# Side-chain changes in a minibinder against a Rheinheimera MmcQ/YjbR protein

The target was an MmcQ/YjbR family DNA-binding protein from Rheinheimera.

Target sequence: MNSFAAVRQHCLAQAVSCEDFPFGPDIYVYKTHGKIFAILTEKDGVARVNLKAEPTEALMLRQLFSAVTPGYHMNKKHWNTLLLDGSVPDAEVQRQIEQSWQLVQPKRRRARAEQTV

Starting binder sequence: SEEDMDEDDRMFAKAERIAKILKEKVIKYEMTEEEFMAEARRLMKEMMGPEVENKEVSNFFLWLFRKGYRYLIRELRRRR

In silico complex, binder last:
């Protein structure tokens, strides 16, 4: 299920996840430790989620899934837009959200305890 | 790079501050959309600097600000 509600719930389920609406109620911004990992929007009944990814993985995902395109804002190297039209399996959508969340985790722990999850 | 992602977060934080300033002004003055968008562009230039010369970046944030304005005006008029 790639519905708006399912993606919203998965974003909220991430550890230390905060939902905010800095630009108004139609734009859902998800942060962890002050860093954005997801921006969920809906236009004309179609939901989209903007997610961070490592640049090489971002390019690969765009090649694998037609529903994955370059992010239309700021840094296209690190951002994809994932169209929630049902063409991307639910498990893959969840994996991309989790990877975005992981990318922005704090790097203060020099003991490397959380470097490889 | 990691510095690129940090810079993105900093720019987004500046846009969030601008959105707060704009909201407070609309509540106080009940600005027209034209007045609001002119102020939004002014604040972007003042607070975000030359990074917003990129049209994709500036158009994205302007779209966000306009969307918030239209909601807020509708709410203010509904309450009257």

All structures and binding outcomes described here were predicted computationally, and none was measured.

## Step 1: E16L and L64F

With E16L and L64F together, the modelled interface deteriorated sharply. In the parent, the starting design, binder Glu16 lay against target Pro22 and Phe23 and formed a salt bridge with Lys31, while binder Leu64 rested on target Phe23 and Ile27. The variant had no reliable pose. Leucine cannot form that salt bridge and phenylalanine needs more room, but their effects could not be separated.

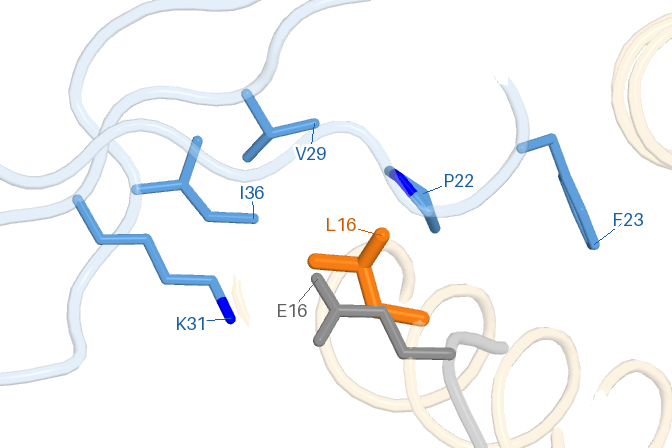
E16L beside target Pro22, Phe23 and Lys31, with the old side chain gray, the new one orange and target residues blue. Dashes in these pictures mark polar contacts in a single prediction; the discussion ignores those that don't recur across predictions.

## Step 2: E2Q

E2Q left the modelled interface about as good as before. Glu2, in the binder's N-terminal loop, only grazed target Lys107, and glutamine brushed Leu103 and Lys107. Such marginal contact probably made the charge dispensable. The parent was kept.

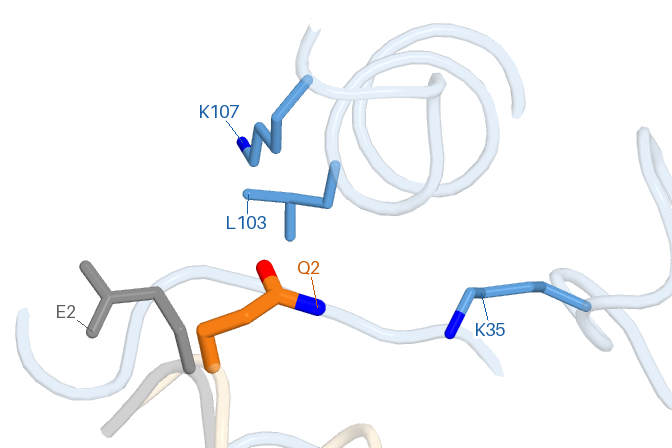
E2Q with target Lys35, Leu103 and Lys107.

## Step 3: D9E

D9E made little difference to the modelled interface and was not adopted. Asp9, in the binder's first helix, formed salt bridges with target Lys35 and Lys52. The longer glutamate still touched Lys35 and paired with Lys52, but exchanged the Lys35 salt bridge for a hydrogen bond to the Ile36 backbone, apparently an even trade.

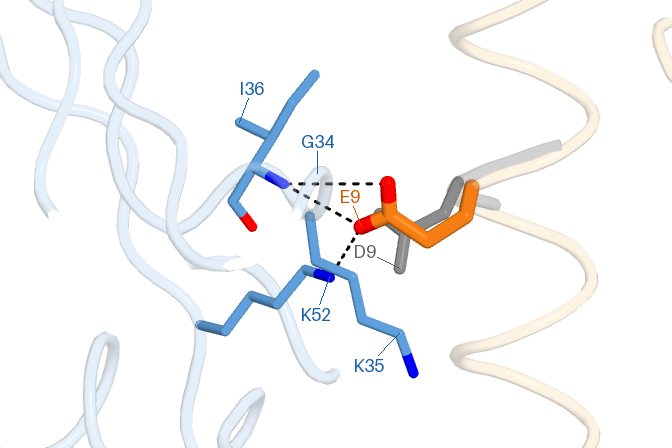
D9E with target Lys35, Ile36 and Lys52.

## Step 4: F12V

The modelled interface deteriorated with F12V. Phe12 had projected from the binder's first helix into a hydrophobic patch formed by target Phe23, Ile36, Ile39 and Met74. With valine, the binder could not be placed with confidence, possibly because so short a side chain could not span the patch. Phe12 stayed.

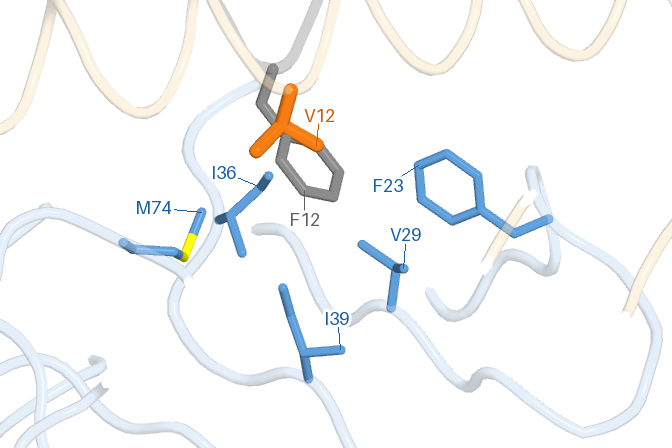
F12V with target Phe23, Ile36, Ile39 and Met74.

## Step 5: L64P

L64P caused a severe deterioration of the modelled interface and was discarded. Leu64, in the binder's third helix, had covered target Phe23 and Ile27, whereas the proline variant yielded no dependable pose. Proline has less nonpolar reach and lacks the backbone amide hydrogen, so it probably disturbed both the packing and the helix.

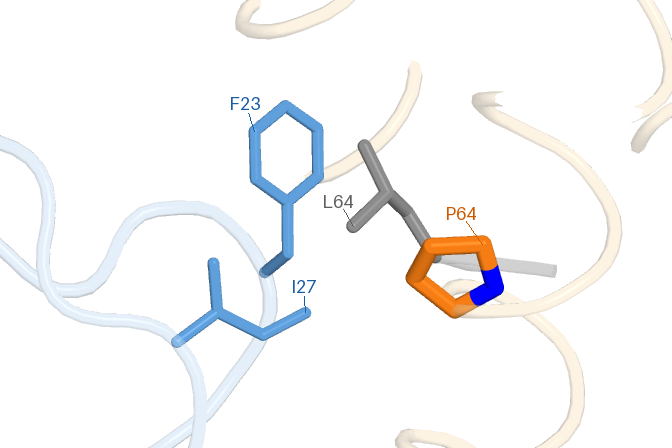
L64P near target Phe23 and Ile27, with the variant superimposed on the parent's pose.

## Step 6: D9E and Y71M

Combining D9E with Y71M had no appreciable effect on the modelled interface. Binder Glu9 behaved as in step 3. In the third helix, Met71 lay against target Pro25 as Tyr71 had, suggesting that this contact did not require a ring. Binder Val57 also reached target His73. Neither change was retained.

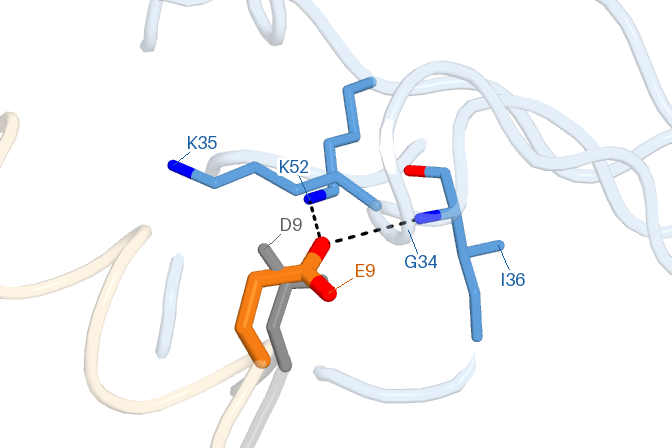
D9E with target Lys35, Ile36 and Lys52.

## Step 7: E7P and E56D

With E7P and E56D, the modelled interface improved, and this variant became the parent. Binder Glu7 had made no consistent target contact, and Pro7 only skimmed target Met74 and Asn75. In the third helix, Glu56 had formed a salt bridge with target Lys76, whereas the shorter Asp56 sat against Tyr72.

Nearby contacts reorganized. Binder Asp6 switched its salt bridge from target Lys35 to Lys77, and binder Asp8 gained a salt bridge with target Lys52 and a hydrogen bond to Tyr72. Binder Ser1 and Met5 let go of target His78. Proline suits the beginning of a helix and may have positioned the flanking aspartates, but neither change was tested alone.

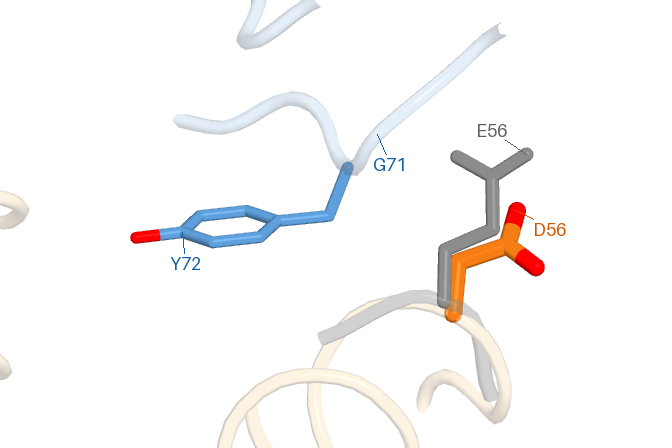
E56D near target Gly71 and Tyr72, with the old binder superimposed on the new pose.

## Step 8: K23R

After K23R, the modelled interface deteriorated markedly. Lys23, in the binder's first helix, had no persistent target contact, while arginine hydrogen-bonded to the backbone of target Pro22. However, binder Asp8 lost its hydrogen bonds to target Tyr72 and Trp79, and binder Phe60 left target Ile39. These losses may have outweighed the new bond, although the contacts did not reveal why they occurred. Lys23 was retained.

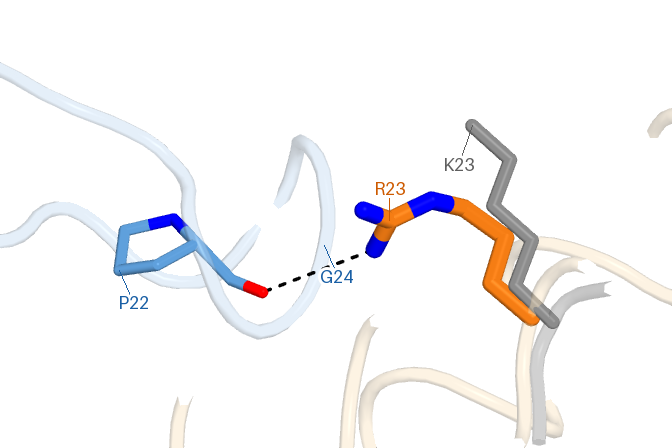
K23R with target Pro22 and Gly24.

## Step 9: A19Y and F61Y

A19Y and F61Y together made the modelled interface deteriorate. Binder Tyr19 touched target Phe23, as alanine had. Binder Phe61 had rested on target Tyr72, but Tyr61 lay against His73 and hydrogen-bonded to its backbone. The pose shifted, bringing new contacts with target Val29 and Ile27 but breaking the links from binder Asp6 to target Lys77 and from binder Asp8 to target Tyr72. Either the added bulk or the new hydroxyl at position 61 could have displaced the binder. The parent was kept.

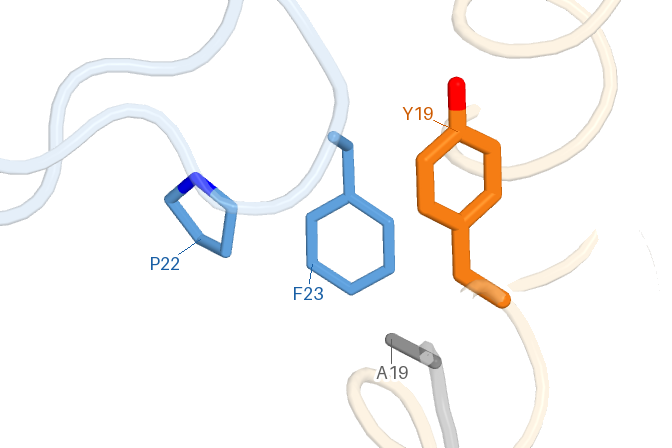
A19Y with target Pro22 and Phe23.

## Step 10: F60M

A large deterioration of the modelled interface followed F60M. From the binder's third helix, Phe60 had contacted target Ile39, Asn50 and Tyr72, whereas methionine made no lasting contact. Binder Asp56 and Phe61 also came away from target Tyr72. A flat, rigid ring apparently fitted this strand surface better than a flexible chain, and Phe60 remained.

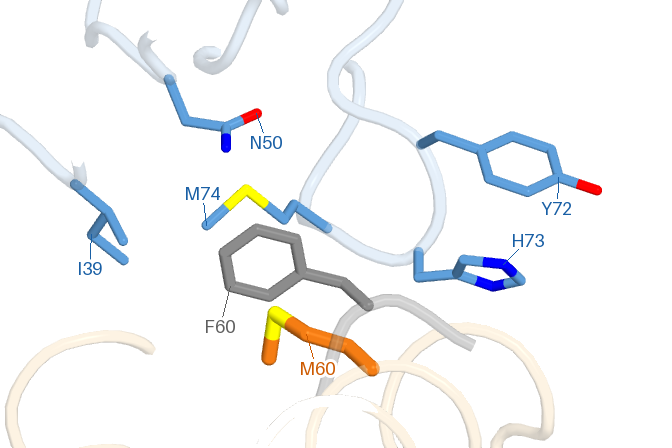
F60M with target Ile39, Asn50 and Tyr72.

## Step 11: E16S

E16S made the modelled interface deteriorate steeply, leaving no trustworthy pose, and was dropped. Despite lying near the like-charged target Asp20, binder Glu16 had paired with target Lys31 and leaned on Pro22 and Phe23. Serine is short and neutral, so it probably provided neither interaction. Leucine in step 1 had also lacked the charge, although it came with another change.

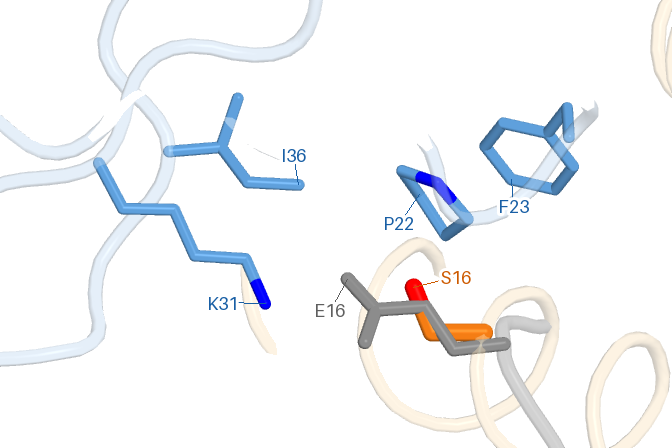
E16S with target Pro22, Phe23 and Lys31.

## Step 12: K67Y

The modelled interface deteriorated greatly with K67Y. Lys67, in the binder's third helix, ran along target Asp26, Ile27 and Thr41, forming a salt bridge with Asp26 and a hydrogen bond to the Glu42 backbone. Tyrosine kept only the packing against Asp26 and Ile27. The site appeared to need lysine's charged tip as well as its nonpolar stem, and the change was discarded.

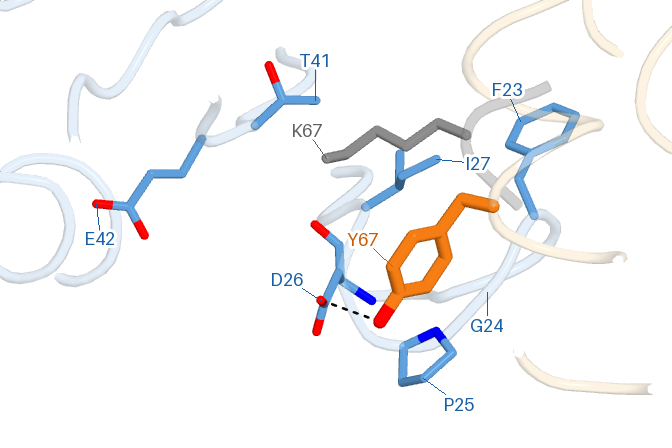
K67Y with target Asp26, Ile27, Thr41 and Glu42.

## Step 13: W63G

W63G improved the modelled interface and was carried forward into a new parent. Trp63, in the binder's third helix, had touched target Thr41, while glycine made no regular contact. Neighbouring binder Leu64 now reached target Ile39, although binder Arg70 came close to the like-charged target Lys43. Glycine usually destabilizes helices, so the gain more plausibly came from removing a bulky ring and letting the helix settle against the target.

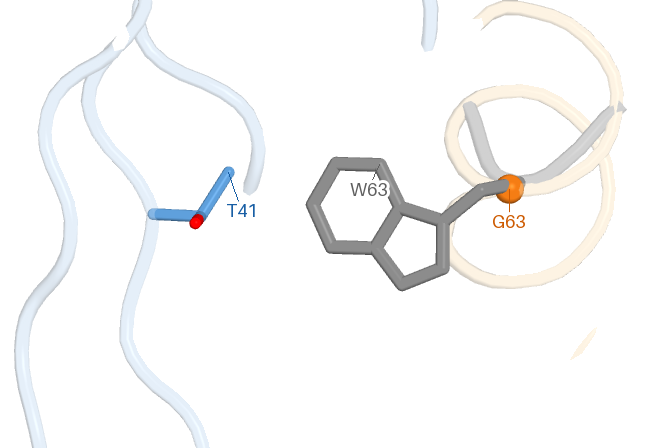
W63G with target Thr41.

## Step 14: F65H

With F65H, the modelled interface deteriorated. Histidine in the binder's third helix still touched target Phe23, as Phe65 had. Elsewhere, binder Val57 reached target Met74, but binder Phe12 lost target Phe23, and binder Asp8 and Asp56 lost their contacts with target Tyr72. The smaller, more polar ring may have supported the hydrophobic cluster less well. Phe65 was kept.

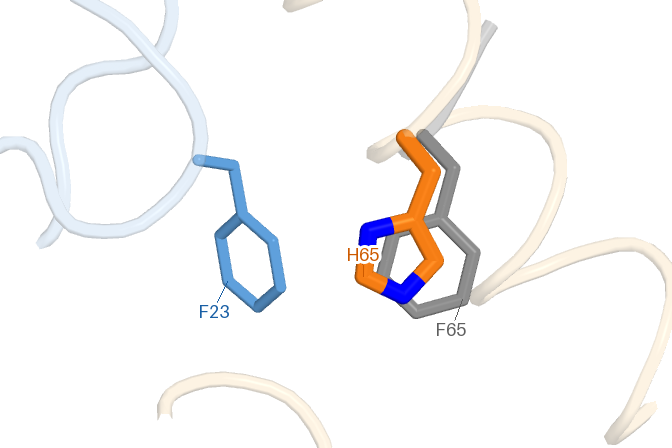
F65H with target Phe23.

## Step 15: Y71H

The modelled interface was essentially unaffected by Y71H. Binder His71 lay against target Pro25 and Asp26, just as tyrosine had. Like methionine in step 6, it suggested that this loop accepted varied side chains. The parent stayed in place.

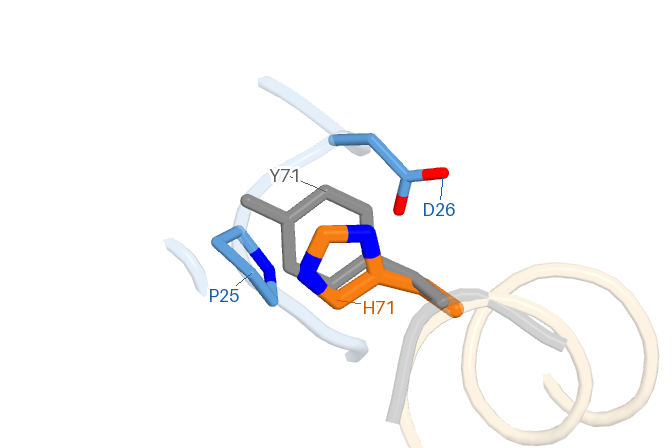
Y71H with target Pro25 and Asp26.

## Step 16: F12L and Y71H

Pairing F12L with Y71H led the modelled interface to deteriorate severely. Binder Phe12 had contacted target Phe23, Ile36, Ile39 and Trp79, but leucine reached only Ile36 and Trp79. Binder His71 kept target Pro25 and lost Asp26, while binder Glu16 slipped off target Phe23. Because Y71H alone had been neutral on this parent, F12L was the likely cause. As with valine, a smaller aliphatic group seemed unable to fill the patch. Neither change was kept.

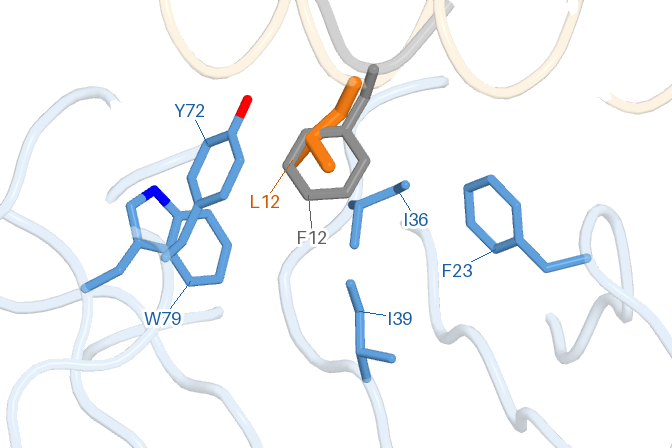
F12L with target Phe23, Ile36, Ile39 and Trp79.

## Step 17: M11L

M11L left the modelled interface at much the same level and was not adopted. Met11, in the binder's first helix, touched target Tyr72 and Met74, while leucine touched only Met74. Other binder residues also engaged Tyr72, which may explain the tolerance.

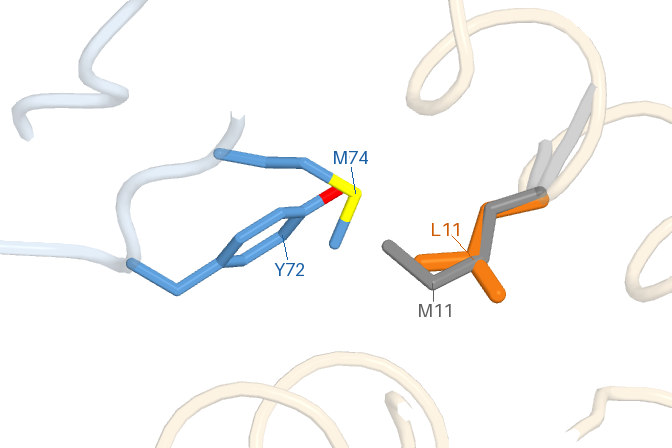
M11L with target Tyr72 and Met74.

## Step 18: E16S

When E16S was applied to the parent carrying Gly63, the modelled interface again deteriorated sharply. Binder Glu16 had maintained its contacts with target Pro22, Phe23 and Lys31, but the serine variant could not be reliably positioned. The gain from W63G evidently did not make these interactions dispensable, and Glu16 stayed.

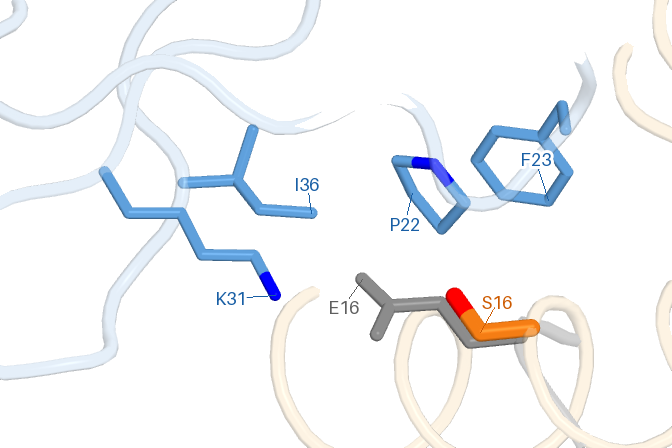
E16S near target Pro22, Phe23 and Lys31, with the variant superimposed on the parent's pose.

## Final design

The best design was that of step 13, carrying E7P, E56D and W63G. Its modelled interface was greatly improved over the start and was predicted with confidence.

Final binder sequence: SEEDMDPDDRMFAKAERIAKILKEKVIKYEMTEEEFMAEARRLMKEMMGPEVENKDVSNFFLGLFRKGYRYLIRELRRRR

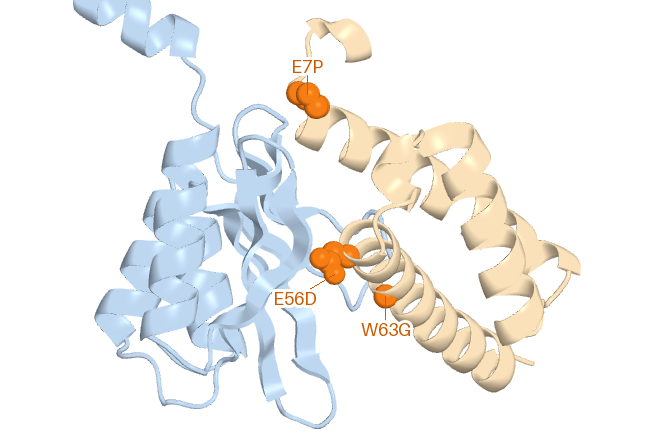
The final complex, with the target pale blue, the binder pale orange and side chains that differ from the start as orange spheres.

## What the predictions favored

The predictions favored a hydrophobic centre built from the binder's first and third helices. Binder Phe12, Leu64 and Phe65, with Ala15 and Ala19, surrounded target Phe23, while binder Phe60 and Phe61 engaged target Tyr72. Phenylalanine was preferred to the aliphatic replacements tried at positions 12 and 60 and to histidine at 65.

Around this centre, they favored long, charged side chains that could both pack and pair: binder Glu16 with target Lys31, and binder Lys67 with target Asp26. In the design carrying Pro7 and Asp56, binder Asp6, Asp8 and Asp9 complemented target Lys77 and Lys52. Binder positions 2, 9, 11 and 71 tolerated the replacements tried, and glycine outperformed tryptophan at 63.

The predictions argued against shrinking the central aromatics, neutralizing positions 16 or 67, placing proline at 64 or arginine at 23, and introducing tyrosines at 19 and 61 together. A new hydrogen bond was no assurance of improvement when established contacts were lost with it.